Side-chain swaps in a nanobody against a bacterial acyl-CoA thioesterase

The starting design is a nanobody (VHH) modelled against a bacterial acyl-CoA thioesterase, where it sits across both ends of the target chain and a neighbouring helix. Every effect on binding described here is a prediction drawn from computed structures, not a measurement.

Target sequence: MLTHRTQVRVRFGDTDPYGIVYFVSYFRYCHRGIEEFLRNLGLAPENTFRNREEKFGLPIVAADCRFLIPARYGELLELETSVKEIKEKAIVFQFRFYRPPETGLLAEGTATIVAIDHTWKARPLPEVVAEKLRSAPE

Starting nanobody: EVQLVESGGGLVQPGGSLRLSCAASGFTYSNYFDSWVRQAPGKGLEWIGRILNENFYQYNPSLQSLVTISRDNSKNTLYLQMNSLRAEDTATYYCARGDLSDLSKDYWGQGTTVTVSS

The predicted pose of the binder on its target:
């Protein structure tokens, strides 16, 4: 899977009263992972989640996350953001969280992005986005 | 003039390791997906993997445990580390560079030959 690694420092505001990363914070980390993924492809997130010139949007329409090992305030996590699946009108991203040098998976999840037109109707993925996600033949 | 030149090929015994190099010259800076591709004698092209940088990569699943792609930007050189080599890894290995800003442009090296033999 095409994969991007992002480092995430756990901030005080990311944690619950016990100093453990609050589950909602993981979804904010996942969104940041997608942003950095797109940015590294030359697809600035501010122009890609909503593109006024090309009249498309890429809203996240579904997300899930499974929490396996707690993370704490001040820890440095490694987030792997991968393209799990490319569909005609959608992209499914996969997320995996680690705390190197430990090899255990802290959390994992997915998010589904659907391409929409200016009337909020699903449309084929914009070629400007889809071409960047295609890899050399396996 | 842009150029990619592979090196480091040769004869290696089964179970051995080898690191291939791809020296890039004439390119402006690293806005490229760099790839390794191989062609066994009488076979088609087999894609190995690609990187944009050390944190952005994709590998052929069948080869992922055997290979590692890296790049040293200070030397403008792409590397392919191969481990646990077998006779089926005998091939000509090519590096390729795709311009992320213009995906119609591909650059290829001439290849370096790896032979895995007892």
């Amino acid at each position: 899977m095409l994969t991007h690694r992002t480092q995430v420092r756990v901030r005080f505001g990311d944690t619950d009263p016990y100093g453990i990363v609050y589950f909602v914070s993981y979804f904010r980390y996942c969104h940041r992972g997608i942003e950095e993924f797109l940015r590294n492809l030359g697809l600035a997130p501010e122009n890609t989640f909503r593109n006024r010139e090309e009249k498309f949007g890429l809203p996240i329409v579904a997300a899930d996350c499974r929490f396996l090992i707690p993370a704490r305030y001040g820890e440095l996590l490694e987030l792997e953001t991968s393209v799990k699946e490319i569909k005609e009108k959608a992209i499914v991203f996969q997320f995996r969280f680690y705390r190197p040098p430990e090899t255990g998976l802290l959390a994992e999840g997915t998010a589904t992005i659907v391409a929409i037109d200016h009337t909020w109707k699903a449309r084929p993925l914009p070629e400007v986005v889809a071409e960047k996600l295609r890899s050399a033949p396996e | 003039e842009v150029q990619l030149v592979e090196s480091g090929g040769g004869l290696v015994q089964p179970g051995g390791s080898l690191r291939l190099s791809c020296a890039a010259s004439g390119f402006t800076y690293s806005n490229y997906f760099d790839s390794w591709v191989r062609q066994a004698p009488g076979k088609g092209l087999e894609w190995i993997g690609r990187i944009l940088n050390e944190n952005f990569y994709q590998y052929n699943p069948s080869l992922q445990s055997l290979v590692t792609i890296s790049r040293d930007n200070s030397k403008n050189t792409l590397y392919l580390q191969m481990n646990s080599l077998r006779a089926e890894d005998t091939a000509t290995y090519y590096c390729a560079r795709g311009d992320l800003s213009d995906l119609s442009k591909d650059y290829w090296g001439q290849g370096t030959t790896v032979t895995v033999s007892s």

Numbering runs sequentially along each chain, not by an antibody scheme. The binder's CDR2 follows the target's N-terminal strand, with backbone hydrogen bonds from Glu54 and Asn55 to target Arg5 and from Tyr57 to target Thr3. Binder Phe56 lies between that segment and the helix carrying target Phe37, Asn40 and Leu41, while binder Phe33 and Leu100 also meet Leu41. Binder Trp47, Arg50, Gln58, Leu100 and Leu103 engage the target's C-terminal stretch, Glu131 to Pro137. Swaps always refer to the binder.

1. R50L+N55M+Q58Y gives a large predicted loss against the starting design. The original side chains hydrogen-bond to the target: Arg50 to the Arg134 backbone, Asn55 to Arg5 and Gln58 to Ser135. The mutant cannot be placed reliably, perhaps because its more hydrophobic replacements do not reproduce those bonds.

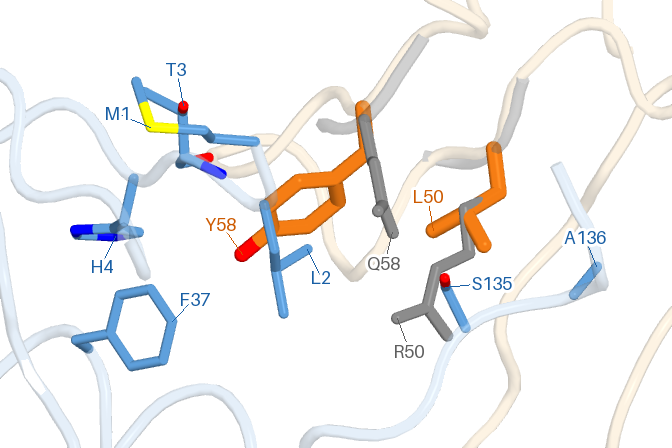
Q58Y and R50L, overlaid on the earlier pose near target Met1, Leu2 and Ser135, with old side chains gray, new ones orange and target residues blue. Here and below, any dashes link polar atoms that lie close in one sampled model; the text counts only contacts that most of the models share.

2. R50E+N53L+Y57F is expected to reduce affinity sharply. Glutamate cannot donate a hydrogen bond to the target Arg134 backbone as arginine can. Binder Asn53 only grazes target Asn40, and phenylalanine could in principle keep Tyr57's backbone bond, so R50E is the chemical suspect, though no dependable complex emerges to confirm it.

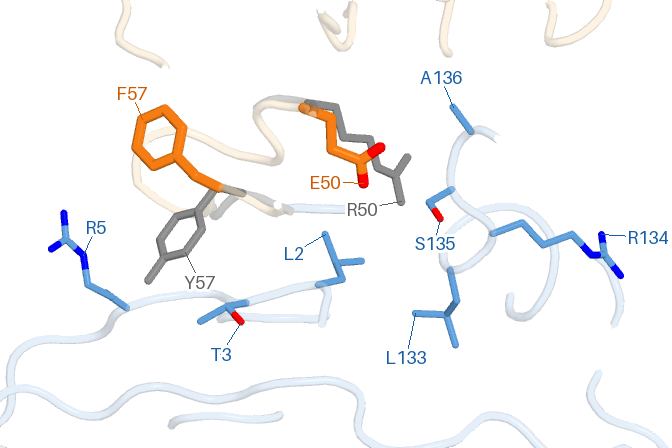
R50E and Y57F, overlaid on the earlier pose near target Thr3, Arg5 and Arg134.

3. With L52Y+S101F+L103P, computed binding goes down steeply. Beforehand, binder Leu52 rests on target Asn40 and binder Leu103 on target Glu131, while Ser101 has no stable partner. Added bulk or a proline-distorted CDR3 could be responsible, but the mutant's placement is too uncertain to tell.

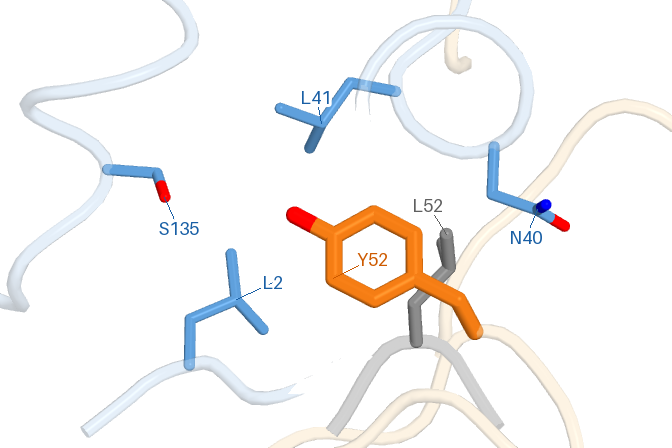
L52Y beside target Leu2, Asn40, Leu41 and Ser135.

4. The R50N+N53F+L100F mutant is far less likely to bind, by the model. No clear binding mode remains. Asparagine may be too short to reach target Arg134, and phenylalanine may fit poorly where binder Leu100 lies against target Leu41 and bonds through its backbone to target Lys132.

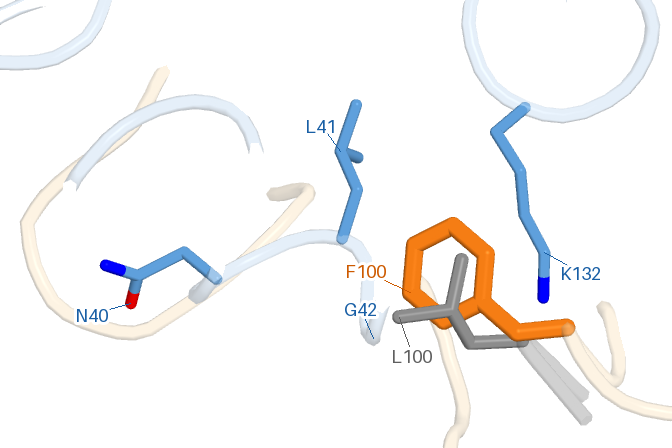
L100F, overlaid on the earlier pose near target Leu41 and Lys132.

5. N55R+S101F+L103P is predicted to be very harmful. Binder Asn55 hydrogen-bonds to target Arg5, so arginine here would bring like charges together. The mutant has no settled position, however, and it shares both CDR3 swaps with mutant 3, so repulsion need not be the cause.

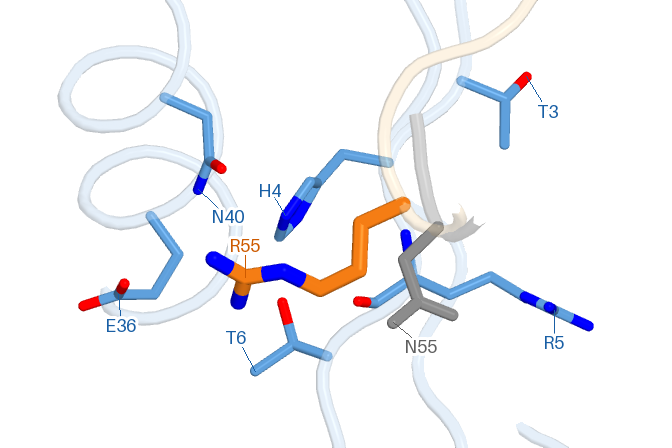
N55R, overlaid on the earlier pose near target His4, Arg5 and Glu36.

6. N53S leaves computed binding about unchanged and is not kept. Serine gives up a glancing contact with target Asn40, and binder Phe33, Trp47 and Leu52 lose their packing against target Leu41, Ala136 and Asn40, respectively. These contacts seem to contribute little in this setting.

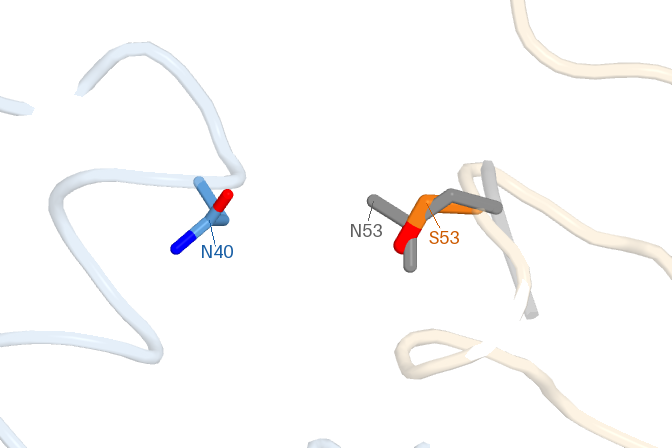
N53S beside target Asn40.

7. D106R is expected to enhance affinity, and this mutant becomes the current lead. Binder Asp106 has no lasting target contact, whereas arginine just brushes target Pro137. Meanwhile, binder Leu103 loses its packing on target Glu131. These contacts hardly explain the gain, although a positive charge may suit the target's acidic end at Glu138.

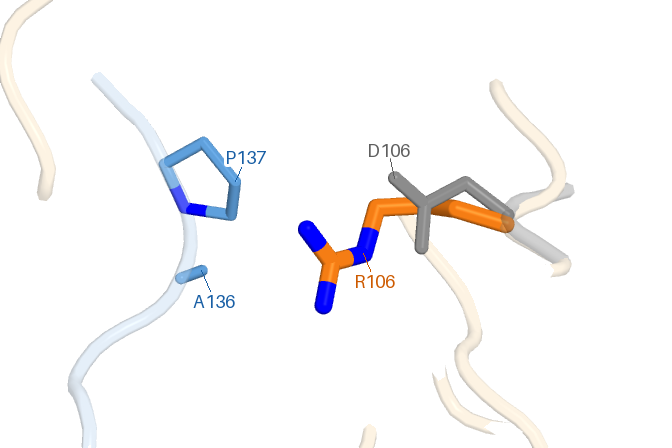
D106R beside target Ala136 and Pro137.

8. F56V brings a large predicted loss relative to the current lead. Binder Phe56 nestles among target Leu2, Thr3, His4, Phe37, Asn40 and Leu41, and with valine the model finds no convincing complex. The short, branched side chain probably cannot reach far enough into this partly hydrophobic pocket.

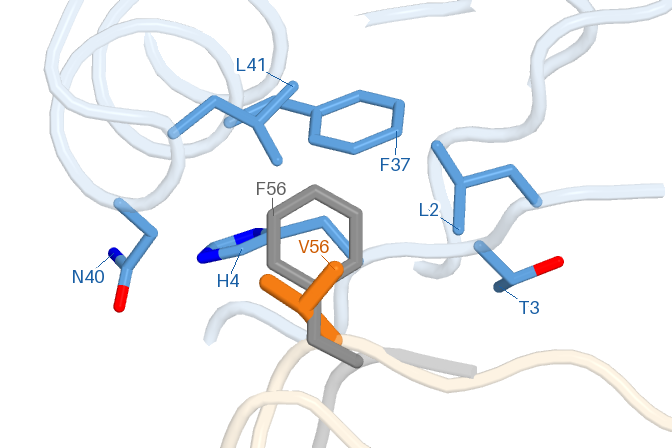
F56V with target Leu2, His4, Phe37 and Leu41.

9. Computed binding goes far down with R50Y. In the current lead, binder Arg50 hydrogen-bonds to the target Arg134 backbone, while the mutant lacks a trustworthy placement. As a lone swap, it suggests that a rigid aromatic ring cannot stand in for arginine's flexible reach and positive charge.

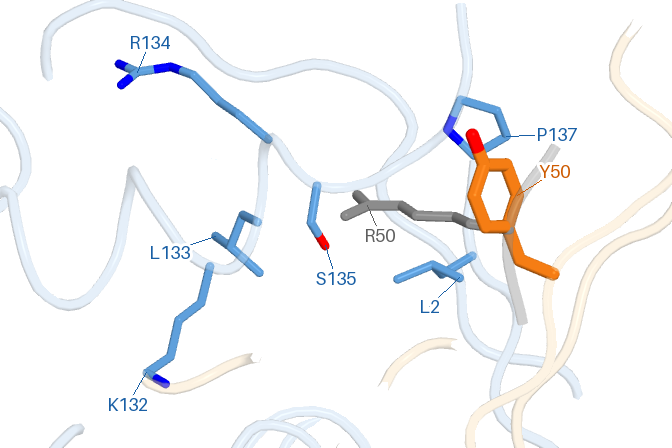
R50Y near target Arg134, Ser135 and Pro137.

10. E54Y is predicted to be strongly harmful. Binder Glu54 bonds to target Arg5 through its backbone, which tyrosine also has, so the contacts do not explain why the mutant fails to dock consistently. Lost charge attraction or an altered CDR2 shape is possible.

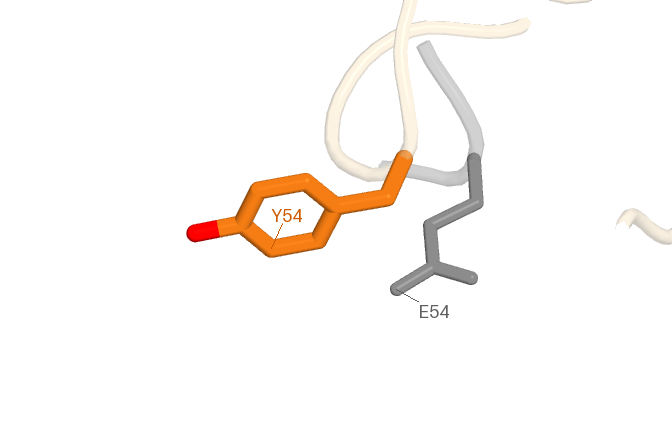
E54Y, with no target residue close enough to be drawn.

11. F56Y makes the nanobody much less likely to bind, by the model. The swap adds only a hydroxyl to the ring that sits against target Leu2, Phe37 and Leu41, yet the binding mode becomes uncertain. The pocket may lack either the room or a hydrogen-bond partner for that group.

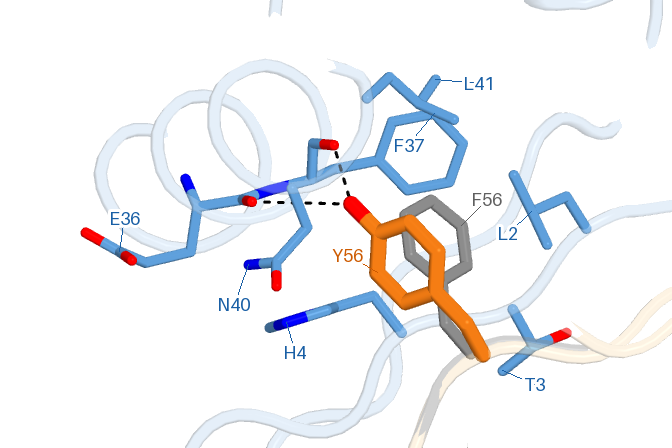
F56Y with target His4, Glu36, Phe37 and Asn40.

12. L52Y+F56L+R106D is expected to reduce affinity greatly. Binder Tyr52 trades leucine's light contact with target Asn40 for packing on Leu2 and Leu41, and binder Leu56 keeps the pocket contacts except Thr3. Despite new contacts elsewhere, binder Phe33 leaves target Leu41 and binder Asn55 loses a hydrogen bond to target Arg5. Undoing D106R probably contributes, and tyrosine may displace Phe33.

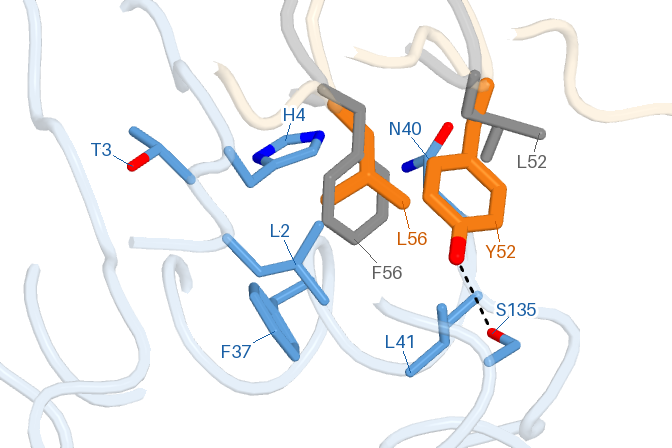
F56L and L52Y near target Leu2, Phe37, Asn40 and Leu41.

13. A large predicted loss follows F56L+Y59H+L103H. In the current lead, binder Tyr59 skims target Met1 and binder Leu103 leans on target Lys132. The mutant has no well-defined position. Since Leu56 occupies the pocket in mutant 12, the histidines may be at fault, but neither is tested alone.

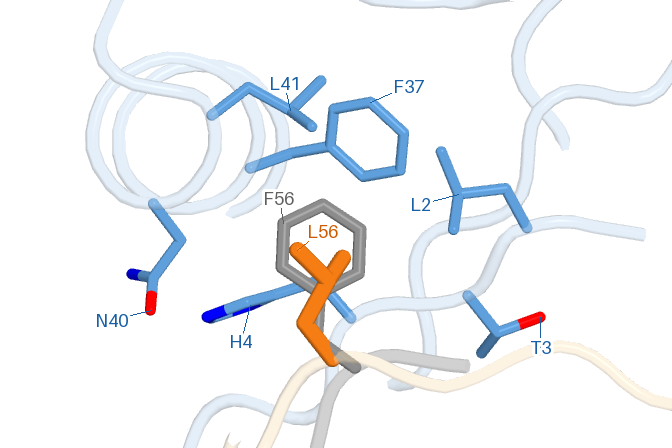
F56L with target Leu2, His4, Phe37 and Leu41.

14. For L52G+L100S+R106K, computed binding drops sharply. Glycine and serine remove hydrophobic side chains next to target Asn40 and Leu41, while lysine retains the charge near target Pro137. Lost packing and a looser CDR2 are plausible causes, though the new contacts cannot be assigned.

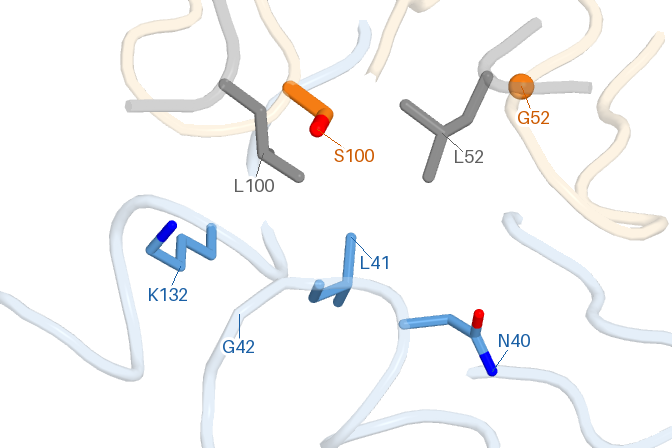
L100S and L52G near target Asn40, Leu41 and Lys132.

15. F33S+F56D+R106N is predicted to be severely harmful. It removes the binder's Phe33 ring from target Leu41, puts a charge at the pocket position and neutralises position 106. No credible complex results. Burying aspartate is likely costly, but any of the swaps could contribute.

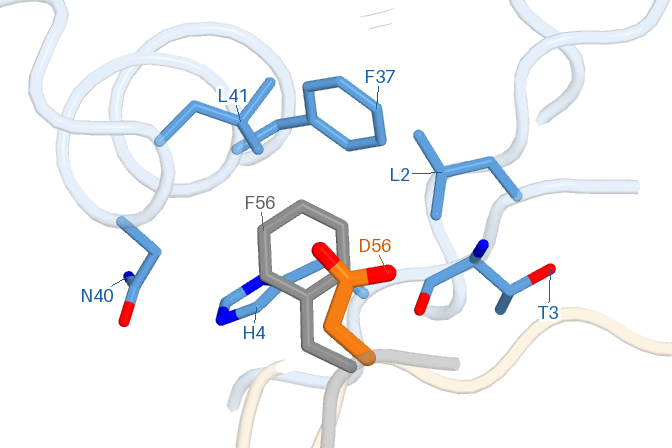
F56D, overlaid on the earlier pose near target Leu2, Phe37 and Leu41.

16. Y29F+F56L+G98R gives a large predicted gain and becomes the current lead, retaining D106R. Binder Leu56 keeps the pocket contacts except Thr3, Arg98 lightly touches target Glu138 where glycine made no steady contact, and position 29 stays off the interface. Binder Asn53 gains a hydrogen bond to target Asn40, and binder Phe33 and Gln58 gain packing on target Leu2 and Ser135, respectively, while some contacts with target Arg5 disappear. Extra positive charge near Glu138 may help, but no swap is isolated, and F56L also appears in mutants 12 and 13.

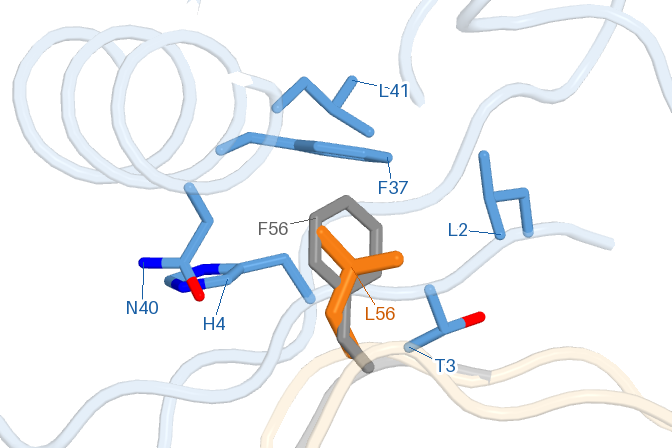
F56L with target Leu2, His4, Phe37, Asn40 and Leu41.

17. E54M+L103W+R106P is far less likely to bind than the current lead, by the model. Binder Met54 preserves the backbone bond to target Arg5, and Trp103 still lies against target Glu131 and Lys132. Binder Arg106, however, now rests on target Glu138 and hydrogen-bonds to its backbone, and proline does neither. That loss may matter, as may binder Leu56 leaving target Phe37 and binder Gln58 losing its bond to target Ser135.

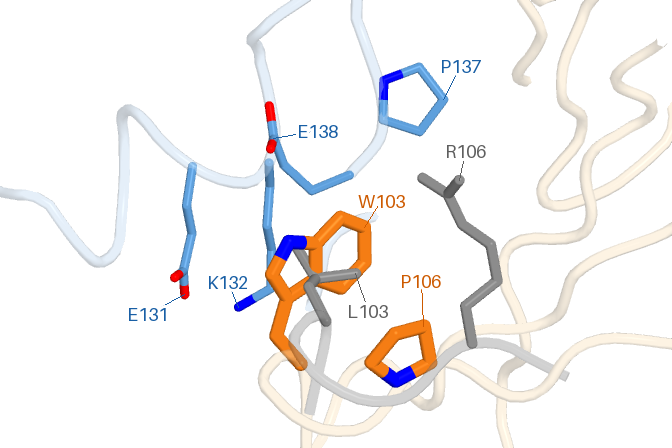
L103W and R106P near target Glu131, Lys132, Pro137 and Glu138.

The best design is mutant 16, which carries Y29F+F56L+G98R+D106R relative to the start. It has a confidently modelled interface and is predicted to bind far better than the starting design.

Final nanobody: EVQLVESGGGLVQPGGSLRLSCAASGFTFSNYFDSWVRQAPGKGLEWIGRILNENLYQYNPSLQSLVTISRDNSKNTLYLQMNSLRAEDTATYYCARRDLSDLSKRYWGQGTTVTVSS

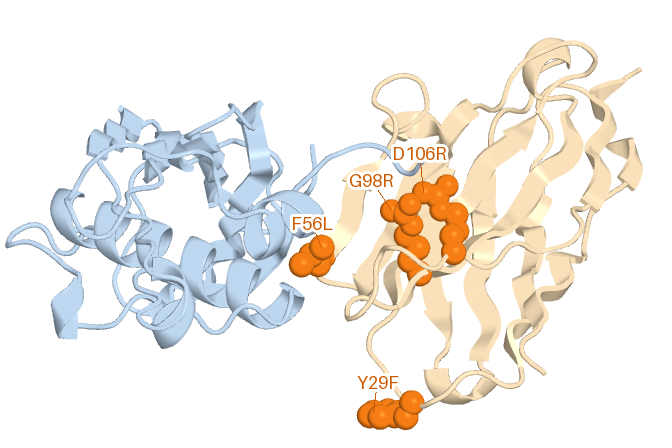
The final complex, with the target pale blue, the binder pale orange and side chains that differ from the start as orange spheres.

Against this target, the predictions favor a CDR2 whose backbone at positions 54, 55 and 57 pairs with target Thr3 and Arg5, with a sizeable nonpolar side chain at 56 in the pocket around target Leu2, Phe37 and Leu41. Phenylalanine fits there, as does leucine alongside the final swaps, whereas valine and tyrosine are disfavored. They also favor binder Arg50 facing the target Arg134 backbone, and positive charge near the target's C-terminus, with direct support for Arg106 and only shared support for Arg98. Hydrophobic binder residues Phe33, Leu100 and Leu103 cover target Leu2, Leu41, Glu131 and Lys132, while binder Asn53 and Gln58 supply hydrogen bonds, although Asn53 appears replaceable by serine in the starting design. By the model, tyrosine at 50 or 54 should be avoided. Proline in CDR3 and polar replacements for the hydrophobic contacts also look unfavorable, but that evidence comes only from combined swaps.